Side-chain swaps in a minibinder against ketosteroid isomerase

The target was ketosteroid isomerase from Actinomycetes, with the sequence: MQDITIRDWFESWRQLIVDVDYDKARTMFAPDVVGFGTYMRLVRGIDELENEQWRSIWGRIAEFRFDLDSMVTGTSDDKLTGWGLCLWTSTGYAENGTPFERPGRSTVLLTRSDVDQPWQAIHTHLSLVPGTPPRTFGPPPAG

The starting 64-residue minibinder had the sequence: MKTKEEIEKENNERIAEEFFILYEFVAPHLSKEQKKKYKELYGKAEKDPSVLFEVQEEIWKVLK

All structures and binding effects described here were predicted by computation, and none was measured.

1. The first mutant was E18S+F25L. In binder helix 1, Glu18 lay against target Thr107 and His125 and hydrogen-bonded to His123, while Phe25 sat among target Thr81, Trp83, Leu109 and Ile122. The predicted interaction was far weaker than that of the starting design, which remained the baseline. No reliable binding mode emerged. Both side chains had shrunk, and this mutant alone could not separate their effects.

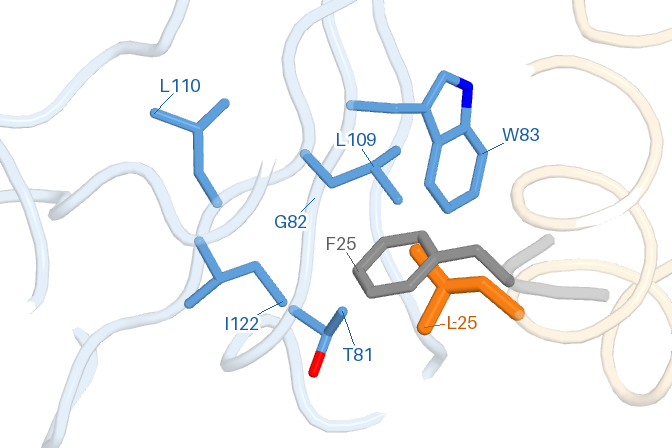
The F25L swap near target Trp83, Leu109 and Ile122, with the old side chain gray, the new one orange and target residues blue. These views use one predicted model apiece and draw its polar contacts as dashes; the text counts only contacts that most of the models share.

2. N11R+A16L changed helix 1, where Asn11 only grazed target Leu128 and Pro130 and Ala16 made no lasting target contact. Applied to the baseline, the pair was predicted to favor binding, and it was carried forward. Arg11 rested against Pro130, while Leu16 stayed clear of the target. Binder Ile15 gained contact with target Ser127, and binder Arg14 lost its hydrogen bond to the target Gly37 backbone. Arginine's longer reach or leucine's good fit to a helix may have helped, but neither swap was tested alone.

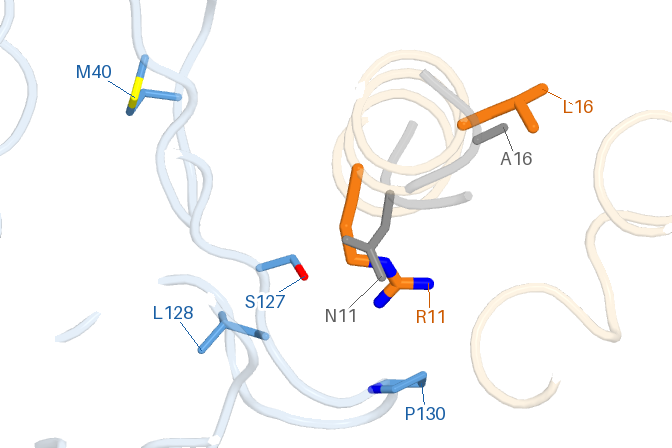
The N11R+A16L swaps, with target Met40, Ser127, Leu128 and Pro130.

3. E17I replaced a helix 1 glutamate that lay against target Phe36. The mutant's modelled grip on the target was tighter than before, and it became the baseline. Ile17 kept the Phe36 contact, and binder Arg14 gained a hydrogen bond to the backbone of target Thr38. A hydrocarbon side chain probably suited the aromatic ring better than a charged carboxylate did.

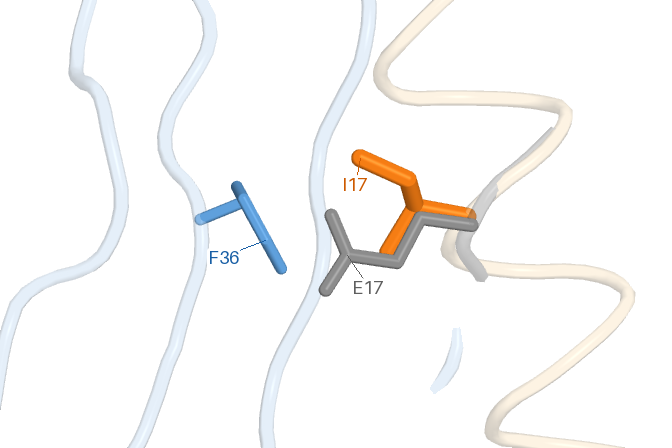
The E17I swap beside target Phe36.

4. F25L alone replaced the ring lying among target Thr81, Trp83, Leu109 and Ile122. Relative to the baseline, it was predicted to bind far worse. The binder could not be placed with confidence. Leucine is hydrophobic but smaller and not flat, so it may have underfilled this patch. This swap could by itself have accounted for the outcome of mutant 1.

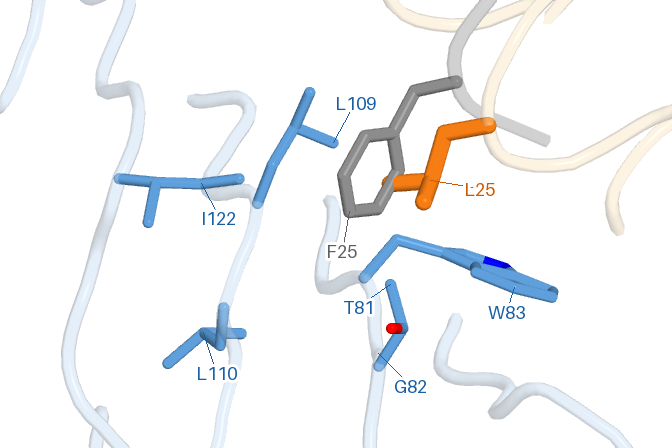
The F25L swap, with target Thr81, Trp83, Leu109 and Ile122.

5. E18S alone shortened the glutamate that touched target Thr107, His123 and His125 and hydrogen-bonded to His123. The computed interaction lost much of the baseline's strength. Ser18 touched and hydrogen-bonded to His125 but no longer reached Thr107 or His123. Binder Ile15 also met His125, while binder Phe53 lost target Val129. The substitute hydrogen bond apparently did not replace a long acidic side chain spanning both histidines.

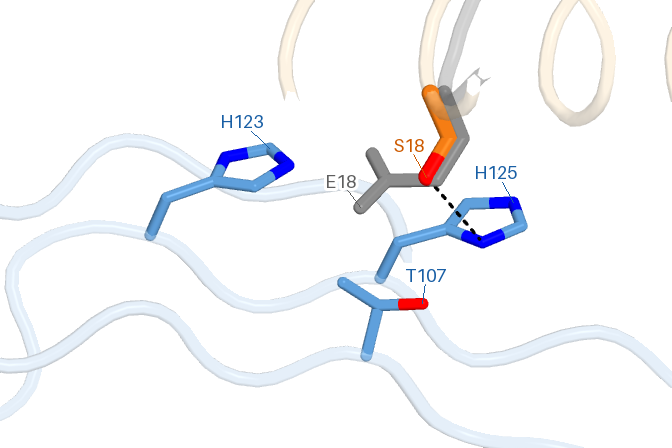
The E18S swap, with target Thr107, His123 and His125.

6. F25W+H29L altered Phe25, in the patch around target Trp83, and His29, which lay one helical turn along against target Ser76 and Trp83. Applied to the baseline, the pair was predicted to disfavor binding strongly. The model gave no dependable arrangement of the complex. Tryptophan may have been too bulky, or leucine a poor stand-in for the polar histidine ring; the two effects were not separated.

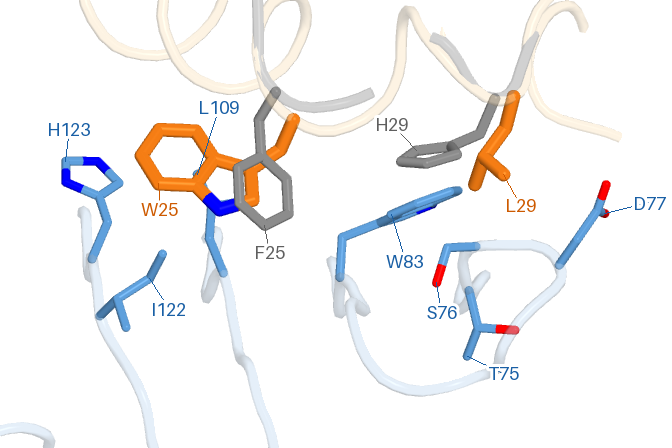
The F25W+H29L mutant laid onto the earlier design's pose, with target Ser76, Trp83, Leu109 and Ile122.

7. L22M exchanged the helix 1 leucine that touched target Leu85. The mutant's predicted grip was much looser than before. Met22 still touched Leu85, so the contacts did not explain the loss. Possibly the flexible, unbranched methionine filled the space less well than leucine.

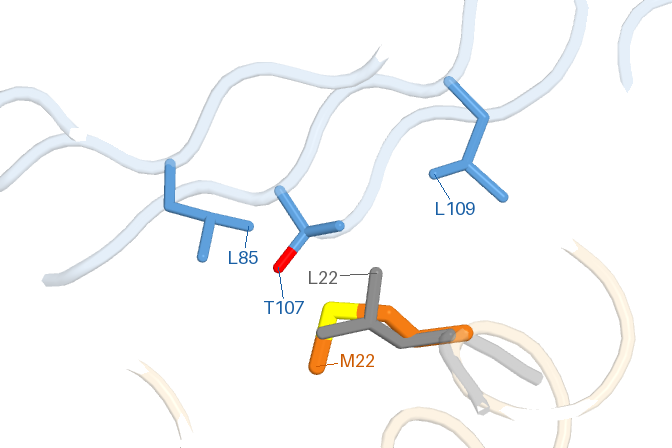
The L22M swap, with target Leu85, Thr107 and Leu109.

8. L22Q put an amide in place of the same leucine beside target Leu85. Relative to the baseline, it was expected to bind far worse. Gln22 only brushed Leu85 and Thr107. Binder Ile15 gained target His125, and binder Lys64 lost target Val72. Polarity probably suited this hydrophobic spot poorly, although the methionine result suggested that shape mattered too.

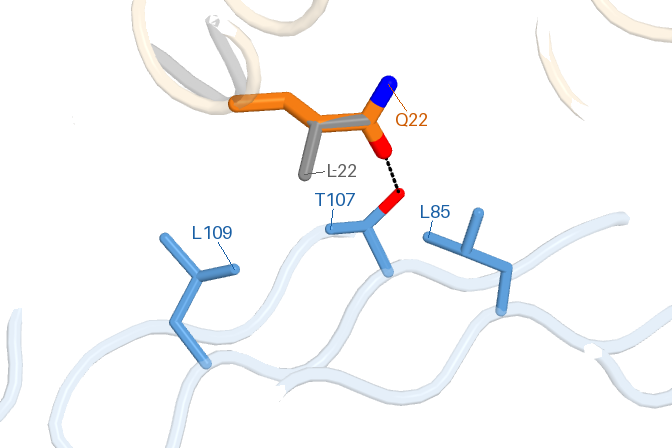
The L22Q swap, with target Leu85, Thr107 and Leu109.

9. K64L replaced the binder's C-terminal lysine, which lay just beyond helix 3 against target Val72. The modelled interaction lost strength against the baseline. Leu64 kept the Val72 contact, while binder Phe53 lost target Val129. Lysine may have suited an exposed chain end because its hydrocarbon stem can touch valine while its charge stays in water.

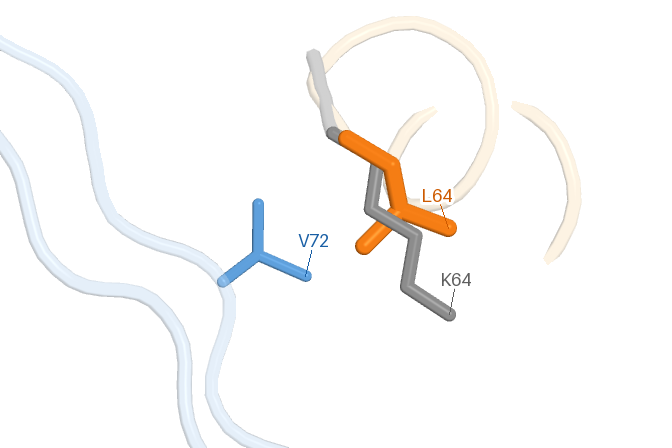
The K64L swap beside target Val72.

10. F25M substituted a flexible chain for the ring that met target Thr81, Trp83, Leu109 and Ile122. Applied to the baseline, it was computed to disfavor binding heavily. The binder's position became uncertain. As with leucine, hydrophobicity alone seemed insufficient without a broad, rigid ring.

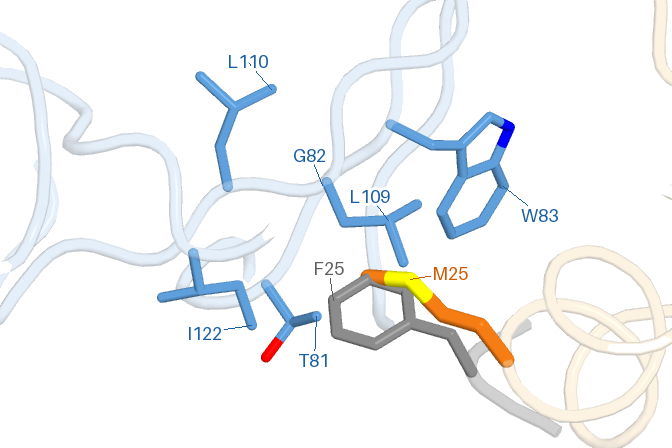
The F25M swap, with target Thr81, Trp83, Leu109 and Ile122.

11. F25S placed a small hydroxyl side chain at the same position, where phenylalanine had covered target Trp83 and its neighbors. The mutant's expected grip was far looser than before. No trustworthy complex was obtained. Serine offered neither the size nor the nonpolar surface that this patch appeared to require.

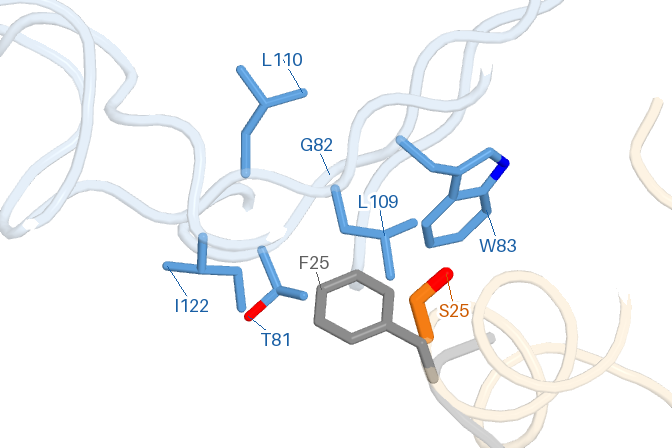
The F25S mutant laid onto the earlier design's pose, with target Thr81, Trp83, Leu109 and Ile122.

12. K64I gave the terminal position, where lysine touched target Val72, a β-branched side chain. Relative to the baseline, it was predicted to bind worse. Ile64 still touched Val72, so the contacts offered no explanation. Leucine and isoleucine had both fallen short, suggesting that lysine's charge or length was useful here.

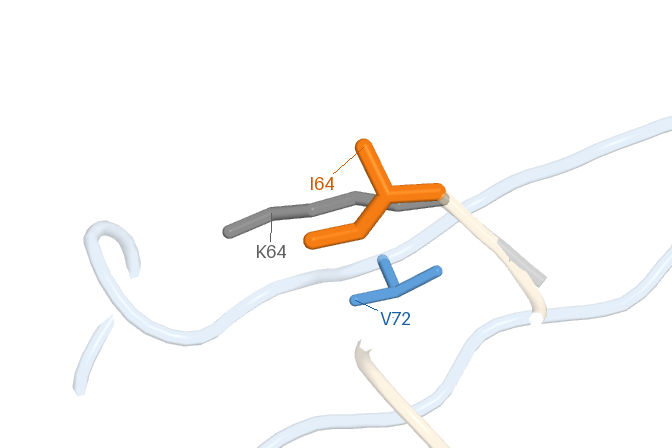
The K64I swap beside target Val72.

13. F53L changed a helix 3 phenylalanine that lay against target Arg105, Val129 and Pro130. The predicted interaction kept roughly the strength of the baseline, and the swap was not adopted. Leu53 retained only the Pro130 contact. Unlike the ring at position 25, this one seemed dispensable, perhaps because a hydrophobic contact with the proline was enough.

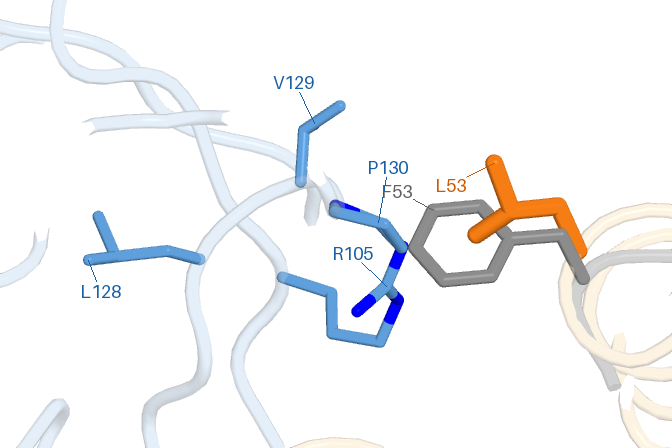
The F53L swap, with target Arg105, Val129 and Pro130.

14. L22S shortened the leucine facing target Leu85. Applied to the baseline, it was predicted to disfavor binding strongly. The model did not settle on a credible placement. Together with methionine and glutamine, serine pointed to a need for leucine's branched, nonpolar bulk, whether against the target or within the binder's own fold.

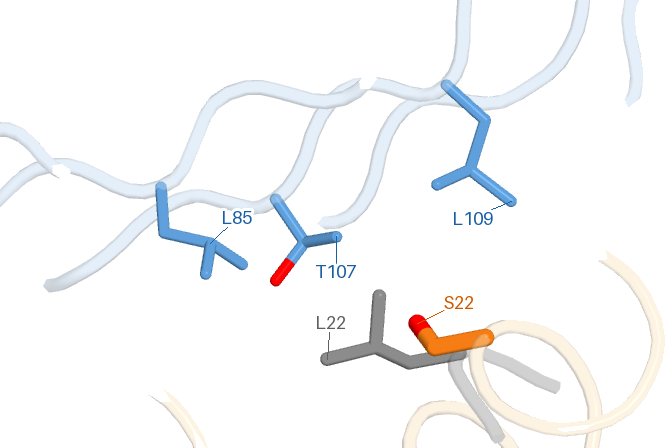
The L22S swap, with target Leu85, Thr107 and Leu109.

15. W60I replaced the helix 3 tryptophan that spread across target Leu85, Cys86, Leu87 and Arg105. The mutant's computed grip was much looser than before. Its binding mode could not be assigned reliably. Isoleucine was probably too small to cover the strand surface that the flat indole had spanned.

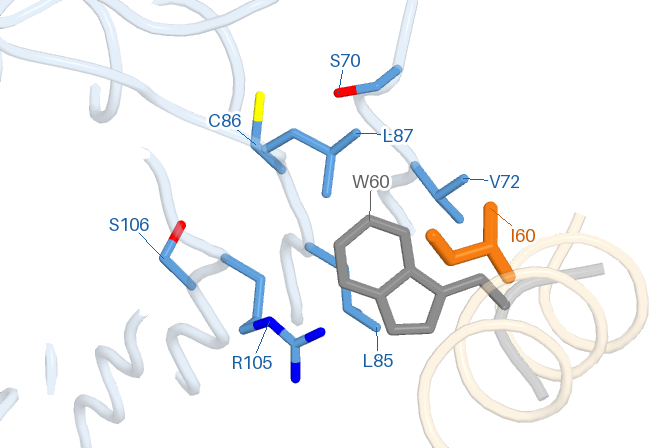
The W60I swap, with target Leu85, Cys86, Leu87 and Arg105.

16. L52A trimmed a helix 3 leucine that had no persistent contact with the target. Relative to the baseline, it was predicted to bind better, and it was kept. Ala52 also stayed off the target, but the backbone of neighboring Phe53 gained a hydrogen bond to target Arg105. Binder Leu22 lost contact with target Leu85, and binder Gln56 no longer nestled against Arg105, though it kept its hydrogen bond there. The effect was presumably indirect, perhaps a small resettling of helix 3.

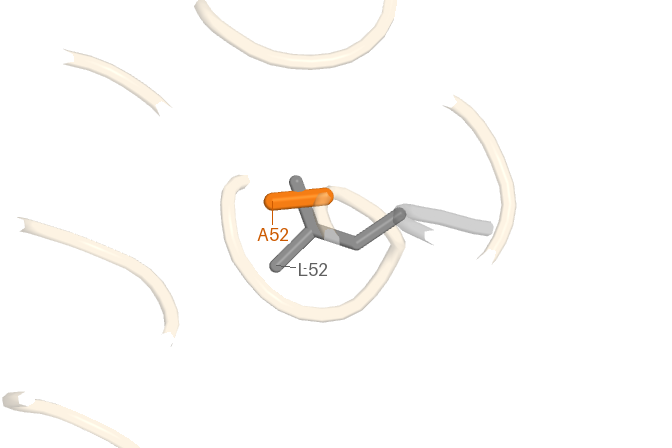
The L52A swap, with no target residue close enough to be drawn.

The best design was mutant 16, carrying N11R+A16L+E17I+L52A. It was predicted to bind far better than the starting design, with a confidently modelled interface. Its sequence was: MKTKEEIEKERNERILIEFFILYEFVAPHLSKEQKKKYKELYGKAEKDPSVAFEVQEEIWKVLK

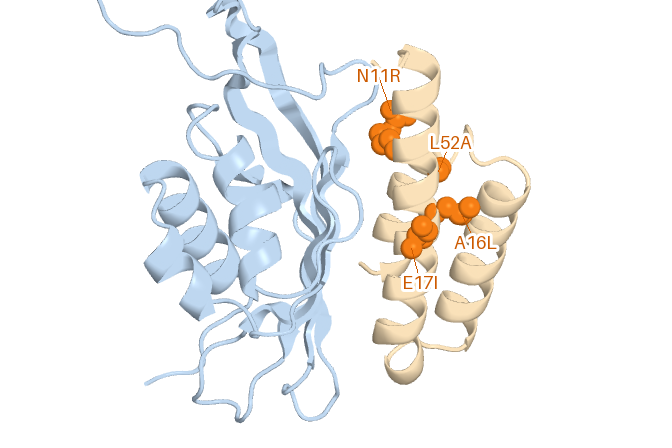
The whole final complex, with the target pale blue, the binder pale orange and side chains that differ from the start shown as orange spheres.

Overall, the predictions favored a binder that covered the target's strands with closely fitting side chains from helices 1 and 3. The main anchors were Phe25 among target Thr81, Trp83, Leu109 and Ile122, the large aromatic Trp60 across target Leu85 to Leu87 and Arg105, and the long acidic Glu18 at target His123 and His125. Position 22 favored leucine over every alternative tried, even though its Leu85 contact was absent from the final model.

Around these anchors, the predictions favored hydrophobic Ile17 against target Phe36, lysine at position 64 beside target Val72, and small Ala52 away from the interface. Arg11, at target Pro130, and Leu16 were supported only as a pair, and position 53 accepted leucine as well as phenylalanine. The changes to avoid, on these predictions, were removing the ring at position 25 or 60, shortening Glu18, making position 22 polar or unbranched, and replacing the terminal lysine with an aliphatic residue.